# Mutating an antibody Fv against an Anisodus protein

The target is a bifunctional inhibitor/plant lipid transfer protein/seed storage helical domain-containing protein from Anisodus, or possibly one domain of it.

Target sequence: MASNYIYNIFFVTILIYFLTINNNSLLPQANAAGGNCGNAPAASLVPCLGAAKNARVKVPPMCCGKVGALLKTSPKCLCAAILSPAAKNAGANPAIAVTIPKRCNIKNRPVGKRCGRYIVP

Starting Fv: VH: EVQLVESGGGLVQPGGSLRLSCAASGFTFSKSAMHWVRQAPGKGLEWVASIYVEDGDTSYADSVKGRFTISADTSKNTAYLQMNSLRAEDTAVYYCARFYVSGSFDSPNDEVSYYWGQGTLVTVSS VL: DIQMTQSPSSLSASVGDRVTITCRASQSIFNQLAWYQQKPGKAPKLLIYSASNLQSGVPSRFSGSRSGTDFTLTISSLQPEDFATYYCQQYAIEPRTFGQGTKVEIK

Folding the sequences together gives this model.
């Protein structure tokens, strides 16, 4: 049954190669479009809207919970939601929104990384 | 306790290349944004490039795009600046810097801690 | 890109004087501004972060304030060790940009 083993290695190798090519070249550009993240990250961050408009207000605990979950599972989708047209149309300010993880006292956050042109504090 | 030590500066002719190194210690290098900032003789400070080490995300000043490449090696805790196609106007002291806002998982305090190396001189002259 | 317009470019002052240096951002950067001191042949040293927060180990004669996009560094009573060049830097939006610098000289 050597040919069945060879087929499995060959198939896995081709699949890994195909995924590597598709991920390597184009997916960072798609981050700005937000298409790979869907609407769920932006919708889950509705409790953050007030905090995304005013840097001085206390961030609601529900907002901090949603932000923490996205930072743990998909930080790129959190950034895409902050920059999204939906967030802008709702009145969120990206310069203020990037401060929310710090205001939530989330210590495992990507300090100094950019979200678009905005720098995460 | 944080240390940034630059090396690799020197005299080079226009069109030449140099590679600068920044050896880092005293902080979690993989969770850092590392920067190169330069200062021409008698002039102000100019940001050159940055890298977020964990994911390799880079950005460059327009004046160096296509000629300079920032990189990092987590096994050596070292950031690099590869400078190609050097011009007289690239003559400067090059500082390695960590622009760090405290409150990362390595620090319990919400303090801004900015660290600079002592700089390495690059002179581009024929 | 955000331009940081720093003024004055230089000033002369005596020990004991109150010194004021300003930076204006070309657009909103909230409070994401740092002030540095640089002496000849040395790397910049952080004085103020977040517009008004004094860095640990910096003398209390240094203070910073913000009004909209206008930022001010104040030295309440100038000391001999304060003769240096001062820079502001915004860190809200890449690229991180610096003011042109203010050289503080002894009168």
């Amino acid at each position: 049954m050597a040919s069945n083993y060879i087929y499995n290695i060959f198939f896995v190798t081709i699949l890994i190669y195909f995924l590597t090519i598709n991920n390597n070249s184009l997916l960072p550009q798609a981050n700005a479009a937000g298409g790979n993240c869907g609407n769920a990250p932006a919708a889950s961050l509705v409790p953050c809207l007030g905090a995304a408009k005013n840097a001085r207000v206390k961030v609601p605990p529900m907002c901090c919970g949603k932000v923490g979950a996205l930072l743990k599972t998909s930080p790129k989708c959190l950034c895409a939601a902050i920059l999204s047209p939906a967030a802008k149309n709702a009145g969120a300010n990206p310069a203020i929104a990037v401060t929310i993880p710090k205001r939530c006292n989330i210590k495992n956050r990507p300090v100094g990384k950019r979200c678009g042109r905005y720098i995460v504090p | 306790e944080v240390q940034l030590v630059e090396s690799g500066g020197g005299l080079v002719q226009p069109g030449g290349s140099l590679r600068l190194s920044c050896a880092a210690s005293g902080f979690t290098f993989s969770k850092s944004a590392m920067h190169w900032v330069r200062q021409a003789p008698g002039k102000g400070l100019e940001w050159v490039a940055s890298i977020y080490v964990e994911d390799g995300d880079t950005s460059y000043a327009d004046s160096v795009k296509g000629r300079f490449t920032i990189s990092a090696d987590t096994s050596k805790n070292t950031a690099y600046l590869q400078m190609n196609s050097l011009r007289a106007e690239d003559t400067a002291v090059y500082y390695c810097a960590r622009f760090y806002v405290s409150g990362s998982f390595d620090s319990p305090n919400d303090e801004v801690s900015y660290y600079w190396g002592q700089g390495t001189l690059v002179t581009v002259s024929s | 890109d955000i331009q940081m317009t720093q003024s004055p470019s230089s000033l002369s002052a005596s020990v004991g004087d109150r010194v004021t240096i300003t930076c204006r951002a070309s657009q909103s950067i909230f409070n994401q501004l740092a002030w540095y001191q640089q002496k000849p042949g040395k790397a910049p040293k952080l004085l103020i972060y977040s517009a008004s927060n004094l860095q640990s180990g910096v003398p209390s004669r240094f203070s910073g304030s913000r009004s909209g996009t206008d930022f001010t560094l104040t030295i309440s009573s100038l000391q001999p060790e304060d003769f240096a060049t001062y820079y502001c830097q915004q860190y809200a939006i890449e690229p991180r940009t610096f003011g042109q610098g203010t050289k503080v000289e002894i009168k």

The site lies toward the target's C-terminus, from a helical stretch around Ala95 to Arg103 through loops and short strands to Pro121. It is rich in lysine and arginine, with nonpolar residues between them. In the starting design, CDR-H2 meets target Pro110, Lys113 and Arg114, CDR-H3 reaches target Arg109, and CDR-L3 runs along target Arg117 to Ile119.

Binder residues are marked VH or VL and numbered sequentially along each chain. The structures and binding effects described here are all computed, not measured. Each mutant is made from the baseline, the best design so far, and compared with it.

## VH P108D

What happens when VH Pro108 in CDR-H3 becomes aspartate?

The mutant is expected to bind about as well as the baseline, so proline stays. Neither residue makes a lasting contact with the target. A negative charge might suit this basic site, but here it finds no partner.

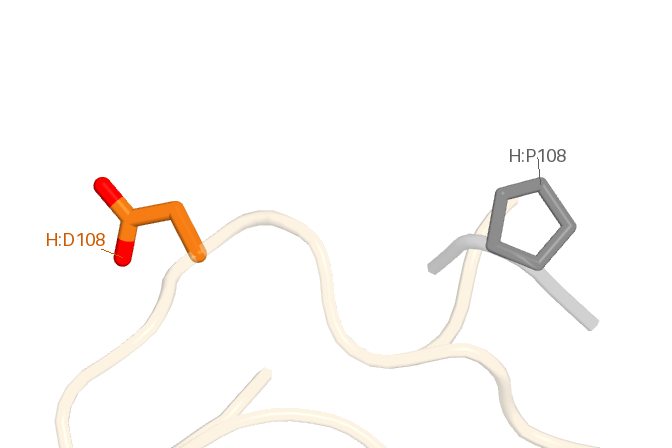
VH P108D, with the old binder overlaid on the new pose, the old side chain gray and the new one orange; target residues, blue in close-ups, are too distant to appear. Dashes in these pictures mark polar contacts in a single prediction; a bond that most other predictions lack is treated as absent in the text.

## VH A33R/S107L

How does the Fv fare with VH A33R in CDR-H1 and VH S107L in CDR-H3?

It is expected to be a weaker binder, and both mutations are dropped. VH Ala33 rests against target Gly112. Arginine hydrogen-bonds to that glycine's backbone and reaches target Ile119, but brings a positive charge close to target Arg114. VH Ser107 only grazes target Lys107, and leucine finds no stable contact.

CDR-H2 gains contacts with target Gly112 and Arg114, while VH Asp55 loses its salt bridge and VL Glu94 and VL Arg96 lose packing. Repulsion and crowding from the arginine are plausible causes, though neither mutation is tested alone.

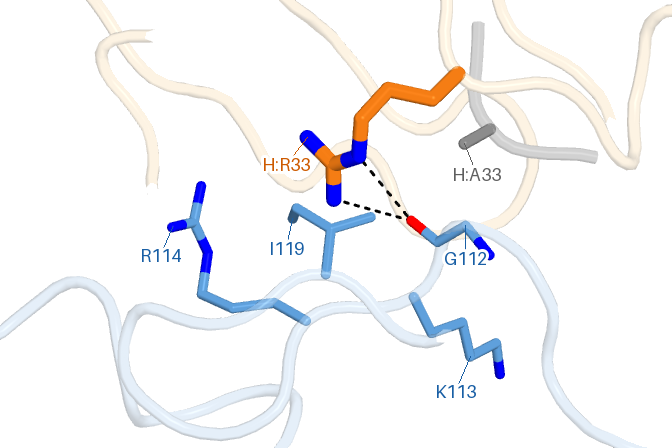
VH A33R with target Gly112, Lys113, Arg114 and Ile119.

## VH G103D/S104D

What do aspartates in place of VH Gly103 and VH Ser104 do for CDR-H3?

Predicted binding is essentially unchanged, and the baseline stands. VH Asp103 forms a salt bridge with target Lys102, replacing the glycine's backbone hydrogen bond to target Arg109. VH Asp104 merely brushes target Asn105, where serine had no steady partner. The gain and loss may roughly cancel.

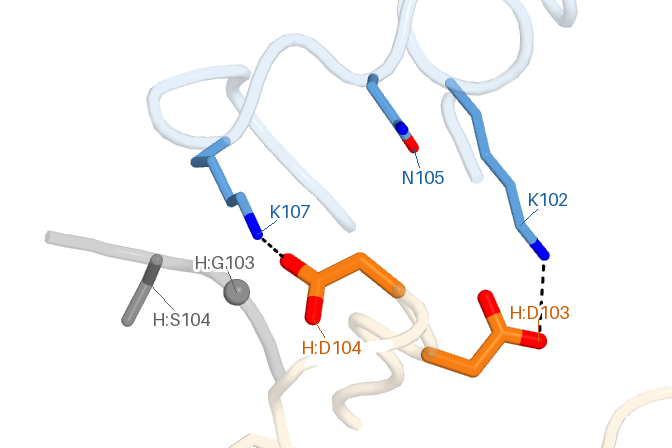
VH G103D/S104D with target Lys102, Asn105 and Lys107, the old binder overlaid on the new pose.

## VH P108V

Does valine in place of VH Pro108 make a difference?

This mutant is expected to be a comparable binder and is not kept. Valine, like proline, makes no sustained contact with the target. With both an acidic and a nonpolar replacement tolerated, this CDR-H3 side chain appears to contribute little.

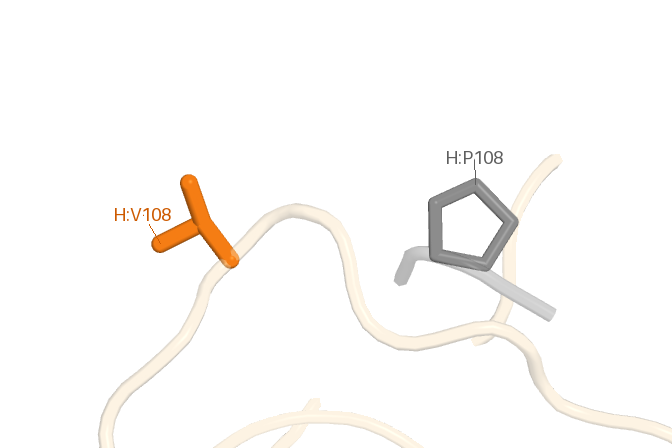
VH P108V, the old binder overlaid on the new pose, with no target residue near enough to draw.

## VH D55W

What follows from replacing VH Asp55 in CDR-H2 with tryptophan?

A weaker binder is expected, so aspartate remains. It forms a salt bridge with target Lys113, which a neutral indole cannot reproduce. Losing that pairing is a reasonable explanation, but the mutant's pose is too uncertain to say what the tryptophan touches.

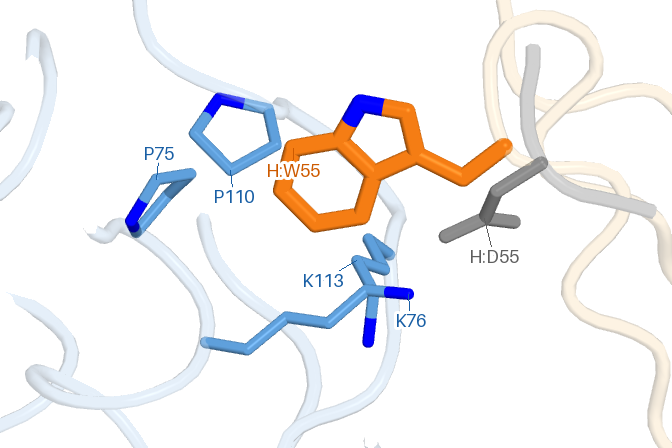
VH D55W with target Pro75, Lys76, Pro110 and Lys113.

## VL I93M

How does methionine compare with isoleucine at VL position 93 in CDR-L3?

The mutant is expected to be a stronger binder and becomes the baseline. Both side chains lie against target Arg117 and Tyr118, and neighboring VL Glu94 loses its salt bridge with target Arg114. The contacts alone therefore do not explain the gain. Flexible, unbranched methionine may fit the same surface more comfortably.

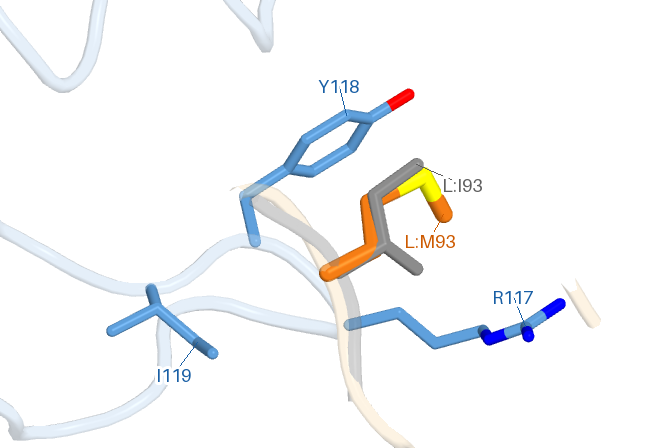
VL I93M with target Arg117, Tyr118 and Ile119.

## VH S102G/VL Q32R

What comes of pairing VH S102G in CDR-H3 with VL Q32R in CDR-L1?

Together they are expected to give a stronger binder, and both are carried forward. VH Ser102 only skims target Arg109, whereas glycine makes a backbone hydrogen bond to target Lys102. VL Gln32 has marginal contact with target Thr99 and Pro121, whereas arginine hydrogen-bonds to the backbone of target Ile119 and lies against Pro121. VL Phe30 loses its contact with target Ala55.

Glycine may let the loop adopt a more suitable shape, and arginine's length may let it reach a backbone carbonyl even on a basic surface. The contributions of the two mutations cannot be separated.

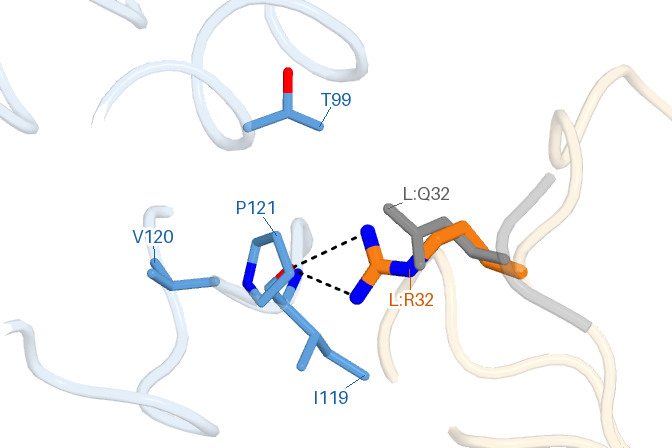
VL Q32R with target Thr99, Ile119, Val120 and Pro121.

## VH G103R

What does arginine do in place of VH Gly103 in CDR-H3?

The result is expected to be a weaker binder, so glycine stays. Its backbone hydrogen bond to target Arg109 gives way to glancing contacts with target Lys107 and Arg109, and VH Phe105 comes away from target Arg103. The earlier aspartate mutant also lost this hydrogen bond but gained a salt bridge. Arginine seems to offer no such compensation.

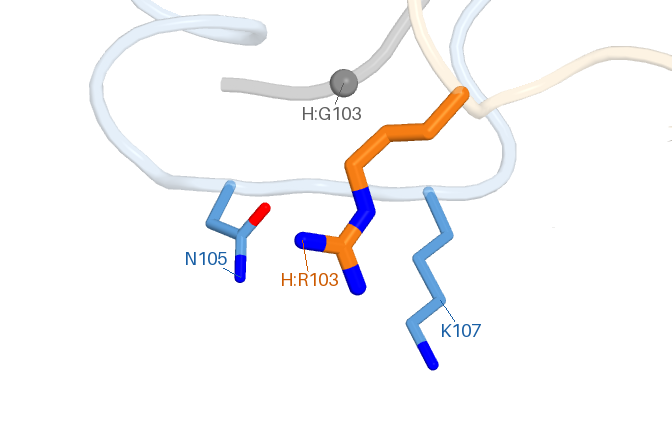
VH G103R with target Asn105 and Lys107.

## VH T58W

How does the design respond when VH Thr58 in CDR-H2 becomes tryptophan?

It is expected to bind more weakly, and the mutation is set aside. The hydrogen bond to target Arg114 survives, as it uses the binder's backbone, but the pose shifts. VH Ala33 leaves target Gly112, VH Tyr52 leaves target Pro110, and VH Gly103 loses its bond to target Arg109.

VL Glu94 regains its salt bridge and VL Arg96 bonds to the backbone of target Gly112, apparently without making up the loss. A bulky residue can keep its own contact while unsettling others.

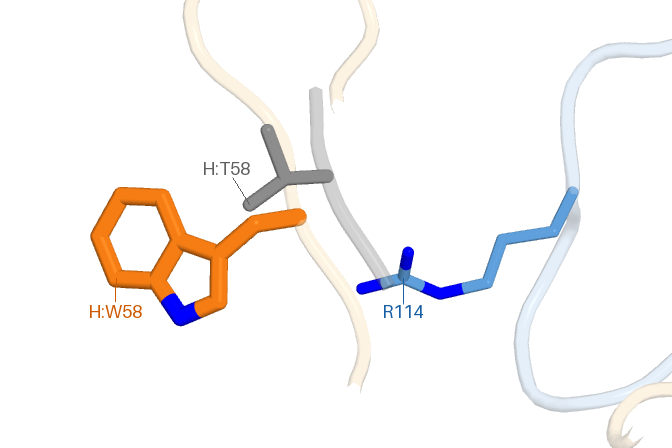
VH T58W with target Arg114.

## VH G102N

What is the effect of changing VH Gly102 in CDR-H3 to asparagine?

This mutant is expected to be a weaker binder, leaving the baseline as it is. Asparagine finds no steady partner, and the backbone hydrogen bonds from VH position 102 to target Lys102 and from VH Gly103 to target Arg109 disappear. Serine also lacked the bond to Lys102, which suggests that it needs a loop shape most accessible to glycine.

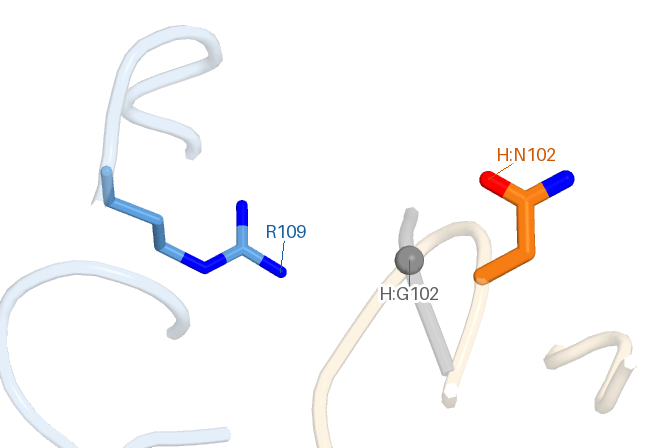
VH G102N with target Arg109.

## VH D110W

What if VH Asp110 in CDR-H3 is exchanged for tryptophan?

Weaker binding is expected, and aspartate is retained. In the current baseline it forms a salt bridge with target Lys102, while tryptophan only brushes target Arg109. The likely cost is a charge pair given up for a large ring with little to rest against.

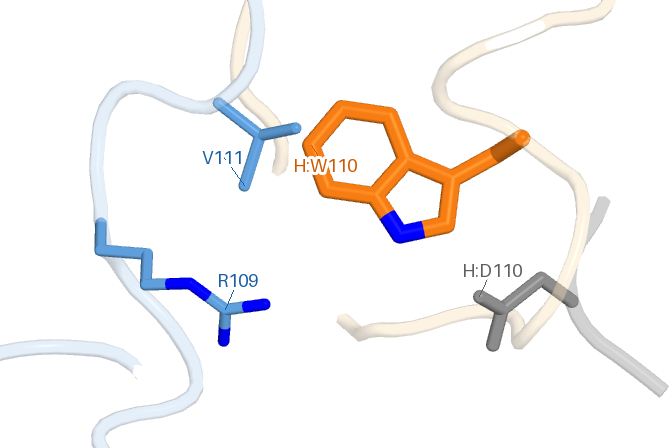
VH D110W with target Arg109 and Val111, the old binder overlaid on the new pose.

## VL F30L

How does leucine serve in place of VL Phe30 in CDR-L1?

This Fv is expected to be a stronger binder and is the new baseline. Phenylalanine at this stage lies against target Ala95 and Ile96, while leucine touches only Ile96. The smaller aliphatic side chain may sit more easily beside this nonpolar helical patch, though the contacts do not establish why it is favored.

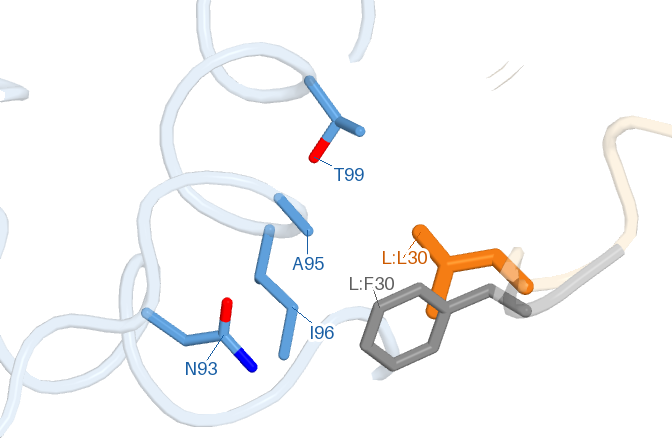
VL F30L with target Asn93, Ala95, Ile96 and Thr99.

## VH D55L

What happens when VH Asp55 in CDR-H2 becomes leucine?

The mutant is expected to be a weaker binder and is discarded. Leucine still touches target Lys113 but cannot form the salt bridge. Since tryptophan also fares worse here, the negative charge probably matters more than simple contact with the lysine.

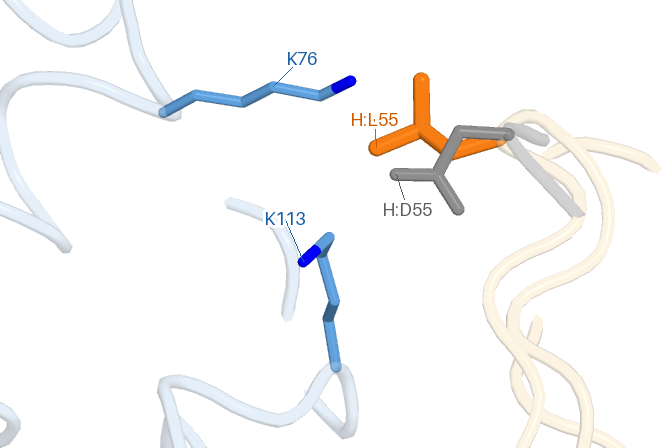
VH D55L with target Lys76 and Lys113.

## VH Y52E

How does glutamate compare with tyrosine at VH position 52 in CDR-H2?

A far weaker binder is expected, so tyrosine stays. It lies against target Pro110 and Lys113. Glutamate keeps contact with Lys113 and gains a salt bridge to target Arg114 and a hydrogen bond to its backbone, but leaves Pro110.

Elsewhere, VH Val101 meets target Gly112 and VL Glu94 recovers its salt bridge. Against that, VH Ala33 loses target Gly112, VH Tyr100 loses target Val111, and VH Asp57 no longer pairs with target Lys113. The aromatic ring seems to support the surrounding interface in a way that new charge pairs cannot replace.

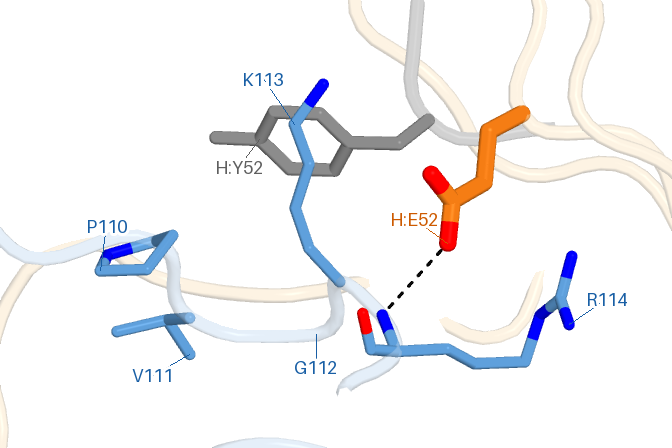
VH Y52E with target Pro110, Val111, Gly112, Lys113 and Arg114.

## VH V101E/G103R

What results from combining VH V101E with VH G103R in CDR-H3?

The mutant is expected to be about as strong a binder as the baseline, and neither mutation is adopted. VH Val101 lightly touches target Lys102, Val111 and Pro121, while glutamate settles against Pro121. VH Arg103 lacks the glycine's backbone hydrogen bond and only grazes target Asn105 and Arg109. VH Phe105 moves from target Arg103 to target Lys107.

VH G103R alone was unfavorable, so the glutamate may offset it. That earlier baseline lacked VL F30L, however, so the comparison is imperfect.

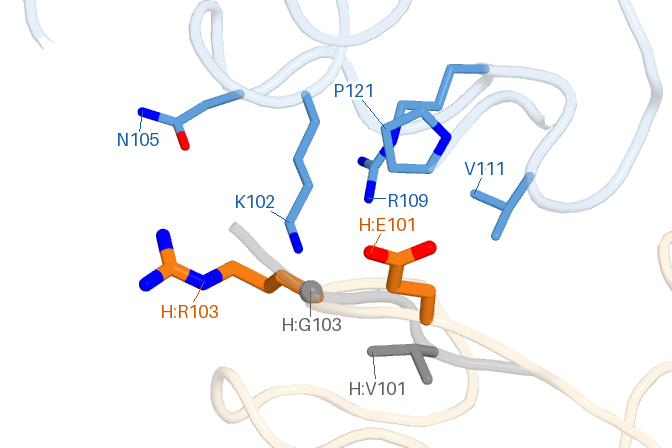
VH V101E/G103R with target Lys102, Asn105, Arg109, Val111 and Pro121.

## VH S102G/VL F30L/VL Q32R/VL I93M

The best design overall carries these four mutations. It is expected to be a far stronger binder than the starting Fv, and its interface is predicted with confidence.

Final Fv: VH: EVQLVESGGGLVQPGGSLRLSCAASGFTFSKSAMHWVRQAPGKGLEWVASIYVEDGDTSYADSVKGRFTISADTSKNTAYLQMNSLRAEDTAVYYCARFYVGGSFDSPNDEVSYYWGQGTLVTVSS VL: DIQMTQSPSSLSASVGDRVTITCRASQSILNRLAWYQQKPGKAPKLLIYSASNLQSGVPSRFSGSRSGTDFTLTISSLQPEDFATYYCQQYAMEPRTFGQGTKVEIK

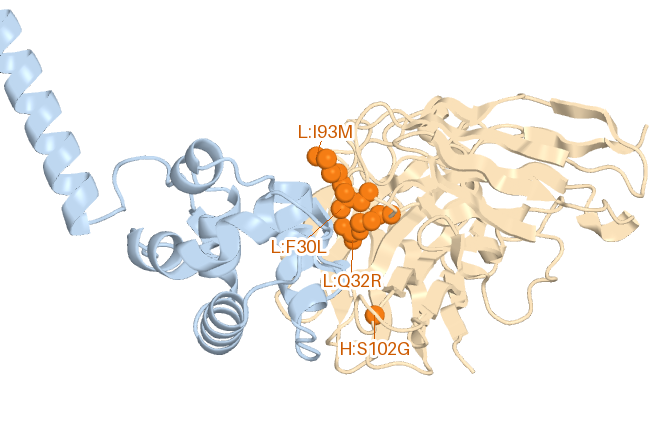
The whole final complex, with the target pale blue, the binder pale orange and side chains that differ from the start as orange spheres.

## What this target wants from a binder

Around target Pro110 to Arg114, the predictions favor an aromatic ring with acidic neighbors. VH Tyr52 supplies packing, VH Asp55 pairs with target Lys113, and VH Asp57 pairs with both Lys113 and Arg114. VH Thr58 and VH Ser59 also meet Arg114, and small VH Ala33 fits against target Gly112.

In CDR-H3, they favor glycine at VH position 102, whose backbone reaches target Lys102. VH Gly103 bonds to target Arg109 and is replaced without predicted loss only in double mutants. VH Tyr100, VH Ser104 and VH Phe105 add packing, while VH position 108 tolerates both replacements tried.

On the VL side, the favored design places Leu30 against target Ile96 and Met93 against target Arg117 and Tyr118. VL Ala92, VL Glu94 and VL Arg32, the last introduced alongside VH Gly102, hydrogen-bond to the backbone near the target's C-terminus. VL Arg96 rests on target Ile119, and VL Asp1 pairs with target Arg117.

The predictions argue against removing the charge at VH position 55, trading VH Tyr52 for glutamate, and putting tryptophan at VH positions 58 or 110. They also suggest caution with arginine close to the target's own positive charges. Even on this basic site, an added salt bridge does not ensure stronger predicted binding when packing or backbone hydrogen bonds are lost in exchange.